The target is a NUDIX hydrolase from the Terrabacteria group.

Target sequence: MDKHNALEAYNMILLCHAGRYLLLRRAGTKRFAPGRWTGLGGRVEEGEFADLHAAAFREVREETGIPAAEIADFTLRRALLQARPGESLTVLLYFTGTLGEPVQPLSSEGTLEWVTEGDLERLDIIENTRLVIPLLIEDVRRDPAGNEPVRVGAAHFRRDGELARIAWT

Starting minibinder, 73 residues: MTEEELNAALNEDDEMLKKAGFSEFHREHIVKEAREMVKNTDFKDDEEQRKFVAELKEKVKEIIKEVEEKRAQ

Here is the predicted structure of the unmutated complex.
């Protein structure tokens, strides 16, 4: 029997250190969103759905070299459901975590930079990430230990594929 | 460049990072990424490859400067 997963899942991790957040500016040569900013993350692979935190730690380790032990309060904050016109249903899993020391990794996917909340206004951040990062920052301020339930959101797209809004629980 | 020459250049980068007090995980990641960047680039000739490797060394120096500045804050 041929099985396929009609649902694709991606994670995004926002690491915080001393009021700064680690973002990736994608290389101009990348197929998706060249030159634009995003968080750490990637695809949740087959077999990783049993432990979403482990999948997110793997992405952080791969992109930055930072081991799980260096990250405090690693928390799944939000799950965003989206289906752009003509695309399969996807879920985006947003994590936050805190570092005690500055790390400046080298990345083949682009340039990793520590930015302040004030810097976010000037950055060309990819669509849904642009809207979610400020919410994650507030989540950490309100609930640093990660005691609140995960918030679930649904993305609403215009017919041209542009993100119109996100409705959160 | 031969594999041996590339390894020697990256070991120099690792030594710079070690001397600057970088943790093992931080150094290992930087060296791994630098190696991947070289392996995944199609160079016209040996001179272009060597220039790219020299540019990576300069990026490592910038990384060291950034971390040292942040540690001093």
């Amino acid at each position: 029997m041929d099985k396929h997963n009609a649902l694709e899942a991606y994670n995004m991790i926002l690491l915080c250190h001393a009021g700064r957040y680690l973002l990736l500016r994608r290389a101009g040569t990348k197929r998706f969103a060249p030159g634009r900013w995003t968080g750490l993350g990637g695809r949740v692979e087959e077999g990783e759905f049993a432990d979403l935190h482990a999948a997110a730690f793997r992405e952080v380790r791969e992109e930055t070299g930072i081991p799980a032990a260096e990250i405090a309060d690693f928390t799944l904050r939000r799950a965003l459901l989206q289906a752009r016109p003509g695309e399969s249903l996807t879920v985006l899993l947003y994590f936050t975590g805190t570092l005690g020391e500055p790390v400046q990794p080298l990345s083949s996917e682009g340039t990793l930079e520590w930015v302040t909340e004030g810097d976010l206004e000037r950055l060309d951040i990819i669509e849904n990430t642009r809207l979610v990062i400020p919410l994650l920052i507030e989540d950490v301020r309100r609930d640093p230990a990660g005691n609140e339930p995960v918030r679930v959101g649904a993305a609403h797209f215009r017919r041209d594929g542009e993100l119109a809004r996100i409705a959160w629980t | 460049m031969t594999e041996e020459e590339l390894n020697a250049a990256l070991n120099e980068d690792d030594e710079m990072l070690k001397k600057a007090g970088f943790s093992e995980f931080h150094r290992e990641h930087i060296v791994k990424e630098a190696r991947e960047m070289v392996k995944n680039t199609d160079f016209k000739d040996d001179e272009e490859q060597r220039k790219f490797v020299a540019e990576l060394k300069e990026k490592v120096k910038e990384i060291i400067k950034e971390v040292e500045e942040k540690r001093a804050q």

The site centred on the target's loop from E101 to E109, flanked by W114 and the stretch from E63 to E70. The binder met it with helices 2 and 3. All structures and binding effects here were computed rather than measured, and may be mistaken.

## Round 1: K70M

The predicted interaction benefited greatly from K to M at position 70, in helix 3. Both side chains lay against target P102 and W114, but methionine presumably covered these rings without the cost of partly burying a charge. This variant became the parent sequence.

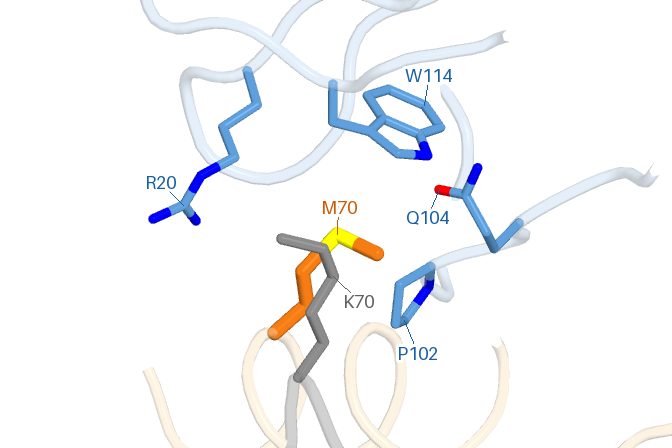
K70M near target P102 and W114, with the old side chain gray, the new one orange and target residues blue. Throughout, dashed lines are the polar contacts of just the one model drawn; the discussion ignores those that don't recur across predictions.

## Round 2: E33L

E to L at position 33, in helix 2, rendered the binder far less potent in the prediction. The glutamate had rested on target L106. The variant could not be placed reliably, so there were no new contacts to explain the loss.

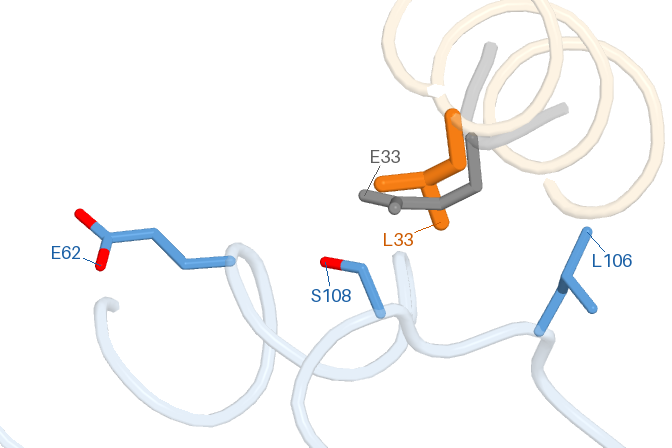
E33L laid onto the parent's pose, near target E62, L106 and S108.

## Round 3: M70I and R71T

With M to I at position 70 and R to T at position 71, modelled recognition was poorer. Both helix 3 positions kept their partners, and isoleucine also reached target R20. Farther off, binder H29 lost hydrogen bonds to the backbone of target G65 and L106, which may have outweighed new ones from binder S23 and H26 to target E101.

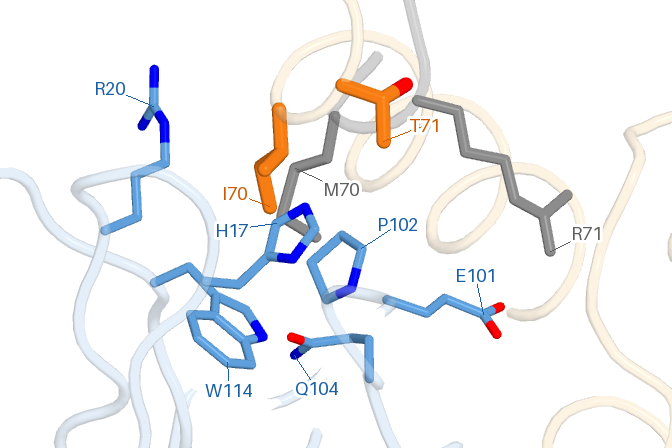
M70I and R71T near target R20, P102 and W114.

## Round 4: H26L

Adding H to L at position 26, in helix 2, was expected to weaken binding. Histidine had touched target V103 and Q104 and hydrogen-bonded to the latter's backbone. Leucine, whose side chain cannot make that bond, kept only V103.

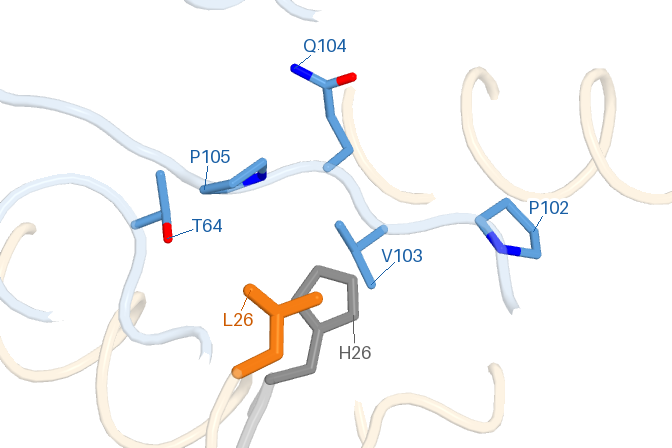
H26L near target V103 and Q104.

## Round 5: G21Y and V67Y

My read on G to Y at position 21 with V to Y at position 67 was a large predicted loss in affinity. The loop glycine had made no lasting contact, and the helix 3 valine had only grazed target P102 and Q104. No dependable pose emerged; loop strain and crowding were both plausible causes.

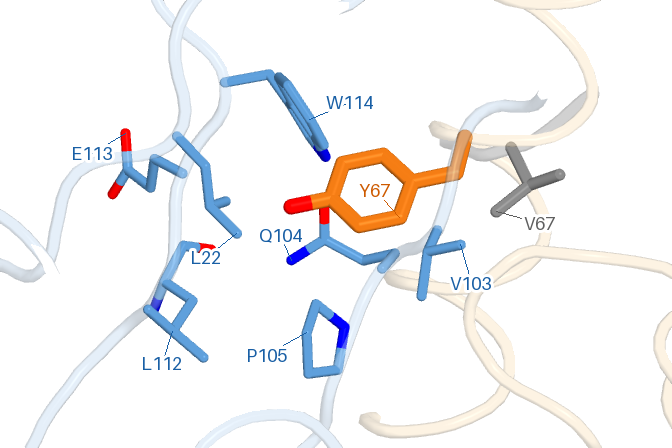
V67Y laid onto the parent's pose, near target V103, Q104 and W114.

## Round 6: E66A and M70I

The computed interaction suffered badly from E to A at position 66 with M to I at position 70. Alanine, like glutamate, only brushed target Q104, while isoleucine kept target P102 and W114 and added R20. These small contact changes did not explain the drop.

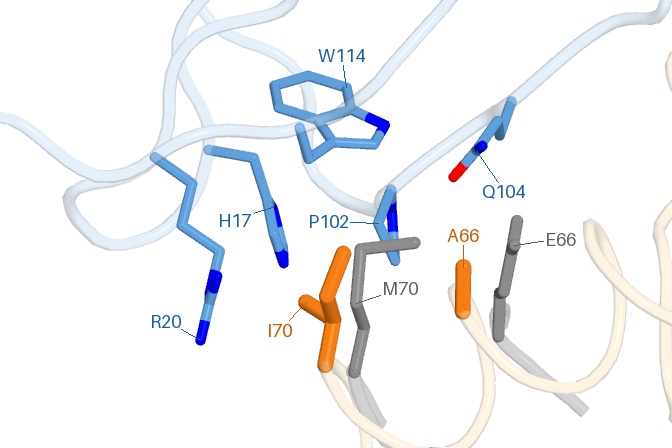
E66A and M70I near target R20, P102, Q104 and W114.

## Round 7: V31I

V to I at position 31 left predicted potency about the same. Neither side chain engaged the target steadily from this spot on helix 2, and the parent sequence kept valine.

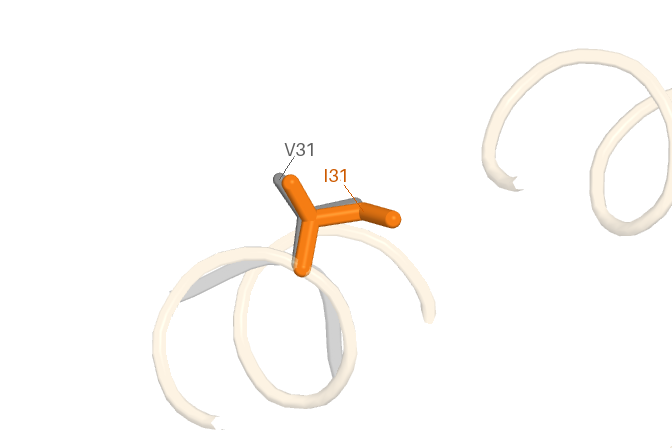
V31I, with no target residue close enough to draw.

## Round 8: S23K and E66K

With S to K at position 23 and E to K at position 66, modelled recognition was better. The loop serine had lacked a steady partner, whereas lysine formed salt bridges with target E70 and E101. Binder K66 also settled more fully against target Q104. Charge pairing was an attractive explanation, though neither mutation was tested alone. Both entered the parent sequence.

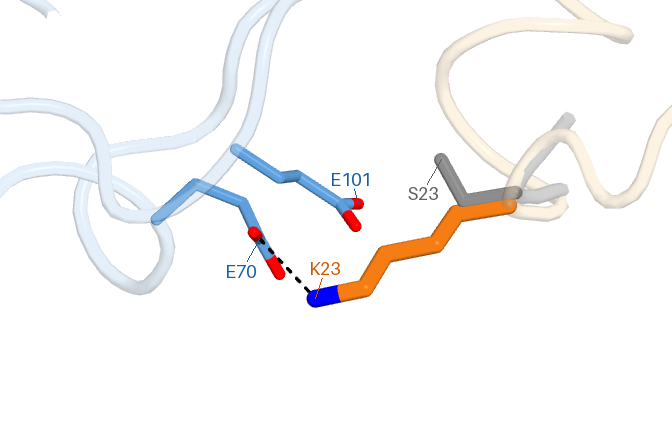
S23K near target E70 and E101.

## Round 9: H26K

Introducing H to K at position 26 was expected to make binding much weaker. The variant had no trustworthy pose. I suspect a flexible lysine could not reproduce the ring's fit against target V103 and its bond to the Q104 backbone.

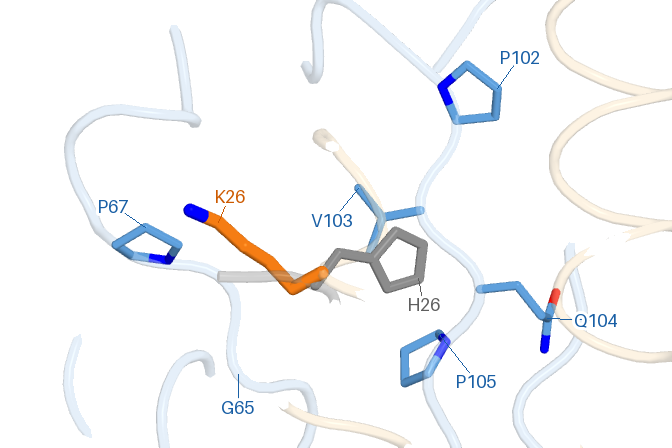
H26K laid onto the parent's pose, near target V103 and Q104.

## Round 10: M70K

I read M to K at position 70 as a probable loss in computed affinity. The restored lysine touched target P102 and W114 just as methionine had, again suggesting that this patch preferred an uncharged partner.

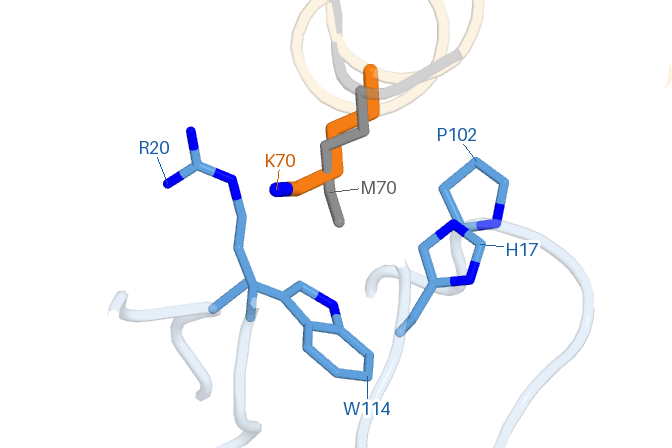
M70K near target P102 and W114.

## Round 11: F25Y and E36K

The predicted interaction benefited from F to Y at position 25 with E to K at position 36, both in helix 2. Tyrosine kept phenylalanine's seat on target I66, P67, E70 and V103. Position 36, previously without a steady contact, now skimmed target S108 and E109, perhaps easing repulsion between glutamates. Binder H29 and E33 also gained backbone hydrogen bonds on balance. The credit could not be divided, and both mutations were carried forward.

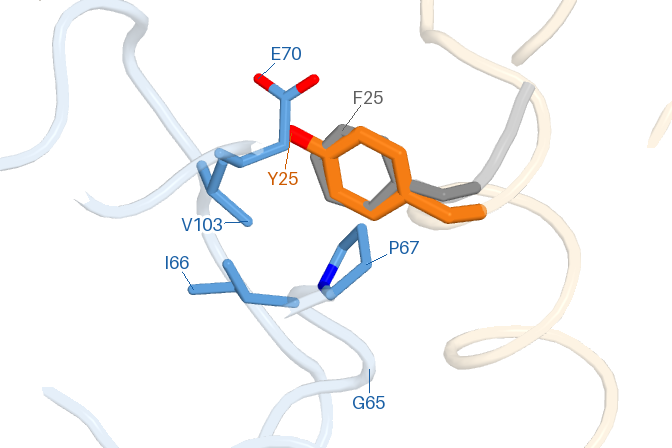
F25Y near target I66, P67, E70 and V103.

## Round 12: Y25W

Y to W at position 25 rendered the binder less potent in the model. Tryptophan retained all of tyrosine's partners and added target G65, so lost contacts were not the explanation. The larger ring may simply have fitted less comfortably.

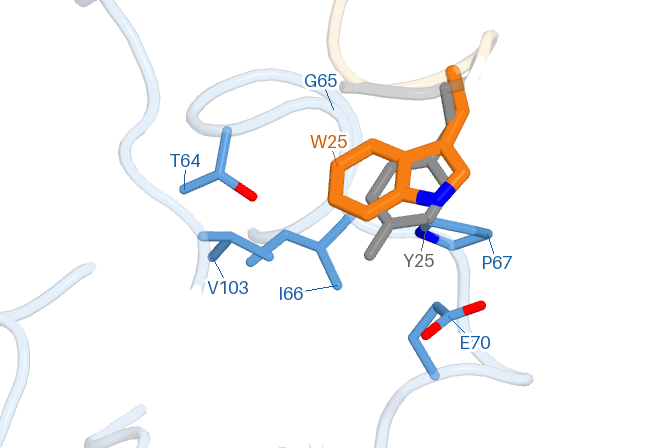
Y25W near target G65, I66, P67, E70 and V103.

## Round 13: K23R

With K to R at position 23, predicted recognition was essentially unchanged. Arginine made the same salt bridges to target E70 and E101, suggesting that charge mattered more than shape. Lysine stayed.

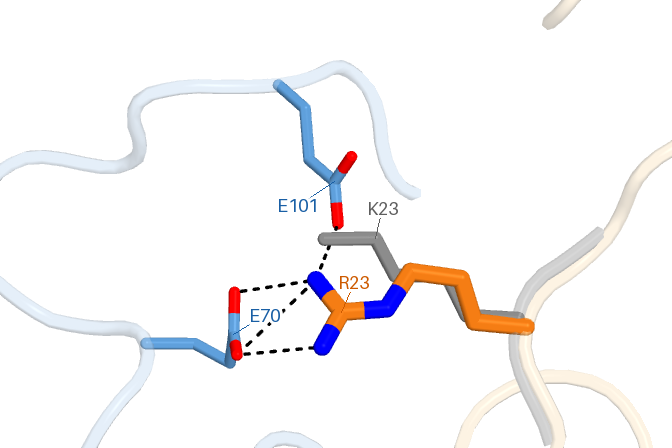
K23R near target E70 and E101.

## Round 14: H26S and I63F

Combining H to S at position 26 with I to F at position 63 was expected to weaken binding sharply, and gave no reliable pose. Serine may have been too short to reach the target's Q104 backbone, or phenylalanine too bulky where the helix 3 isoleucine had met target Q104 and L106.

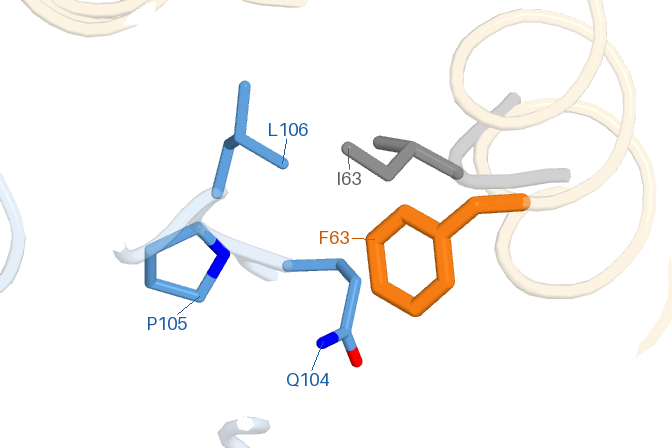
I63F laid onto the parent's pose, near target Q104, P105 and L106.

## Round 15: A34I and I63M

My read on A to I at position 34 with I to M at position 63 was a loss in predicted affinity. From helix 2, the new isoleucine pressed on target L106, which alanine had hardly reached, while methionine preserved the contacts with target Q104 and L106. Binder Y25 lost target V103, so the added bulk may have shifted the helix.

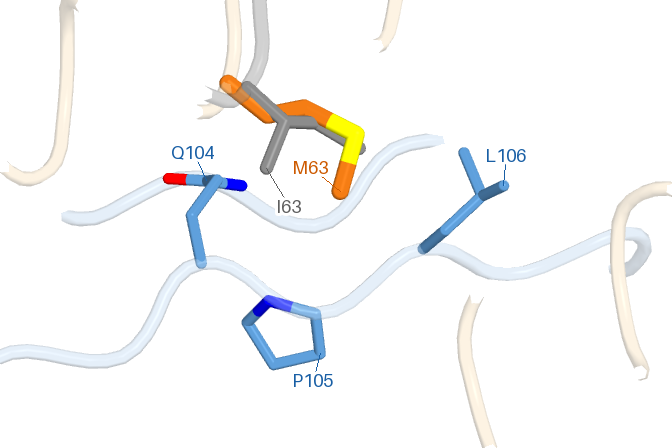
I63M near target Q104, P105 and L106.

## Round 16: E33L and I63L

The modelled interaction suffered heavily from E to L at position 33 with I to L at position 63. Binder L63 kept its predecessor's contacts and added target P105. Binder L33 lay against target L106 and S107 but gave up glutamate's hydrogen bonds to the side chain and backbone of S108. Together with round 2, this suggested that position 33 needed a polar tip.

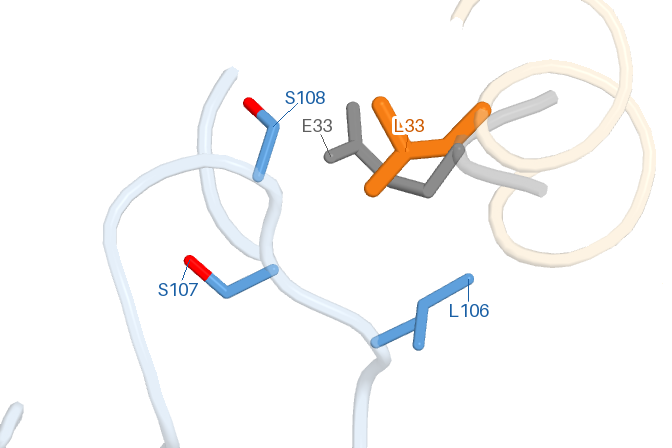
E33L near target L106, S107 and S108.

## Round 17: M70I

On its own, M to I at position 70 rendered the binder far less potent in the prediction. Contacts with target P102 and W114 survived, but binder E33 lost its bonds to target S108, and binder V67 left target Q104. Hydrophobicity alone seemed insufficient; the branched side chain may have seated the binder differently.

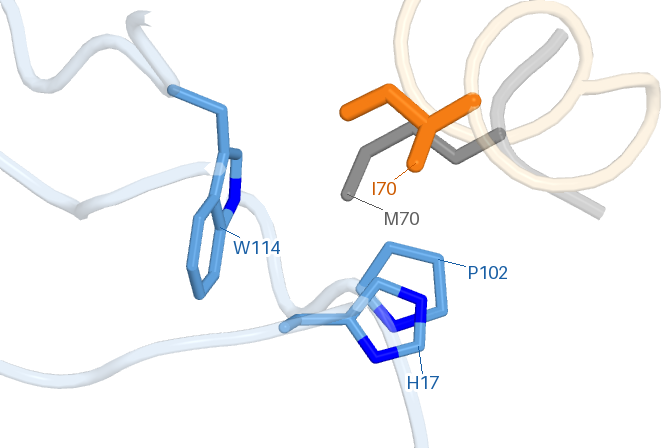
M70I near target H17, P102 and W114.

## Round 18: H26K and M37K

With H to K at position 26 and M to K at position 37, computed recognition was much poorer. Binder K26 traded the bond to target Q104 for a salt bridge with E101 and a bond to the P102 backbone. On helix 2, K37 kept target L106, lost S108 and bonded to the S107 backbone. The new polar contacts apparently did not compensate, consistent with round 9.

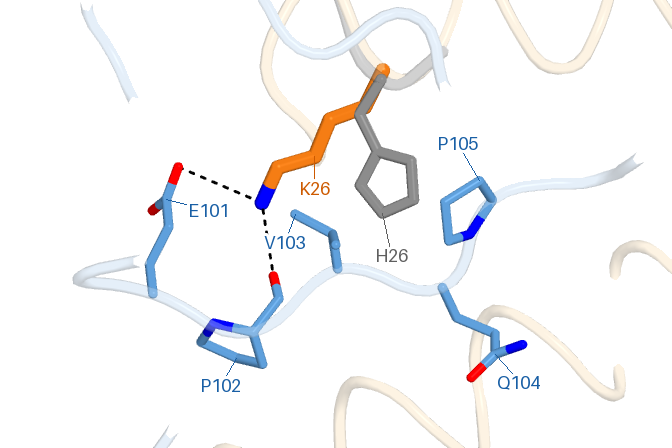
H26K near target E101, P102, V103 and Q104.

## What the target wants

The best design carried S23K, F25Y, E36K, E66K and K70M. It was predicted to bind far better than the start, with a confidently modelled interface.

Final sequence: MTEEELNAALNEDDEMLKKAGFKEYHREHIVKEARKMVKNTDFKDDEEQRKFVAELKEKVKEIIKKVEEMRAQ

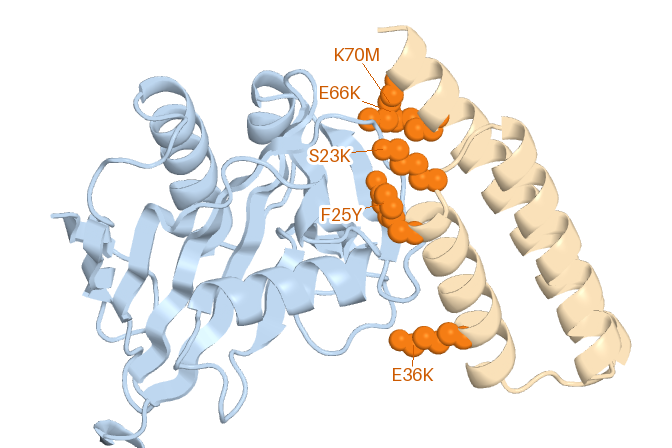
The final complex, with the target pale blue, the binder pale orange and side chains that differ from the start as orange spheres.

The predictions favored a binder that hydrogen-bonded to the target's loop, with histidine at position 26 for target Q104 and glutamate at 33 for target S108. They preferred unbranched, uncharged methionine at 70 against target P102 and W114. Lysine or arginine at 23 suited target E70 and E101, and tyrosine at 25 suited the patch around target P67, although these gains arrived alongside lysines at 66 and 36, respectively.

Binder H29, never varied, bonded to the backbone of target E63 and G65, while nonpolar binder residues I30, M37 and I63 gathered around target L106. The predictions argued against leucine or lysine at 26, leucine at 33, tryptophan at 25, and isoleucine or lysine at 70. Every replacement of binder I63 also fared worse, though always in company with another mutation.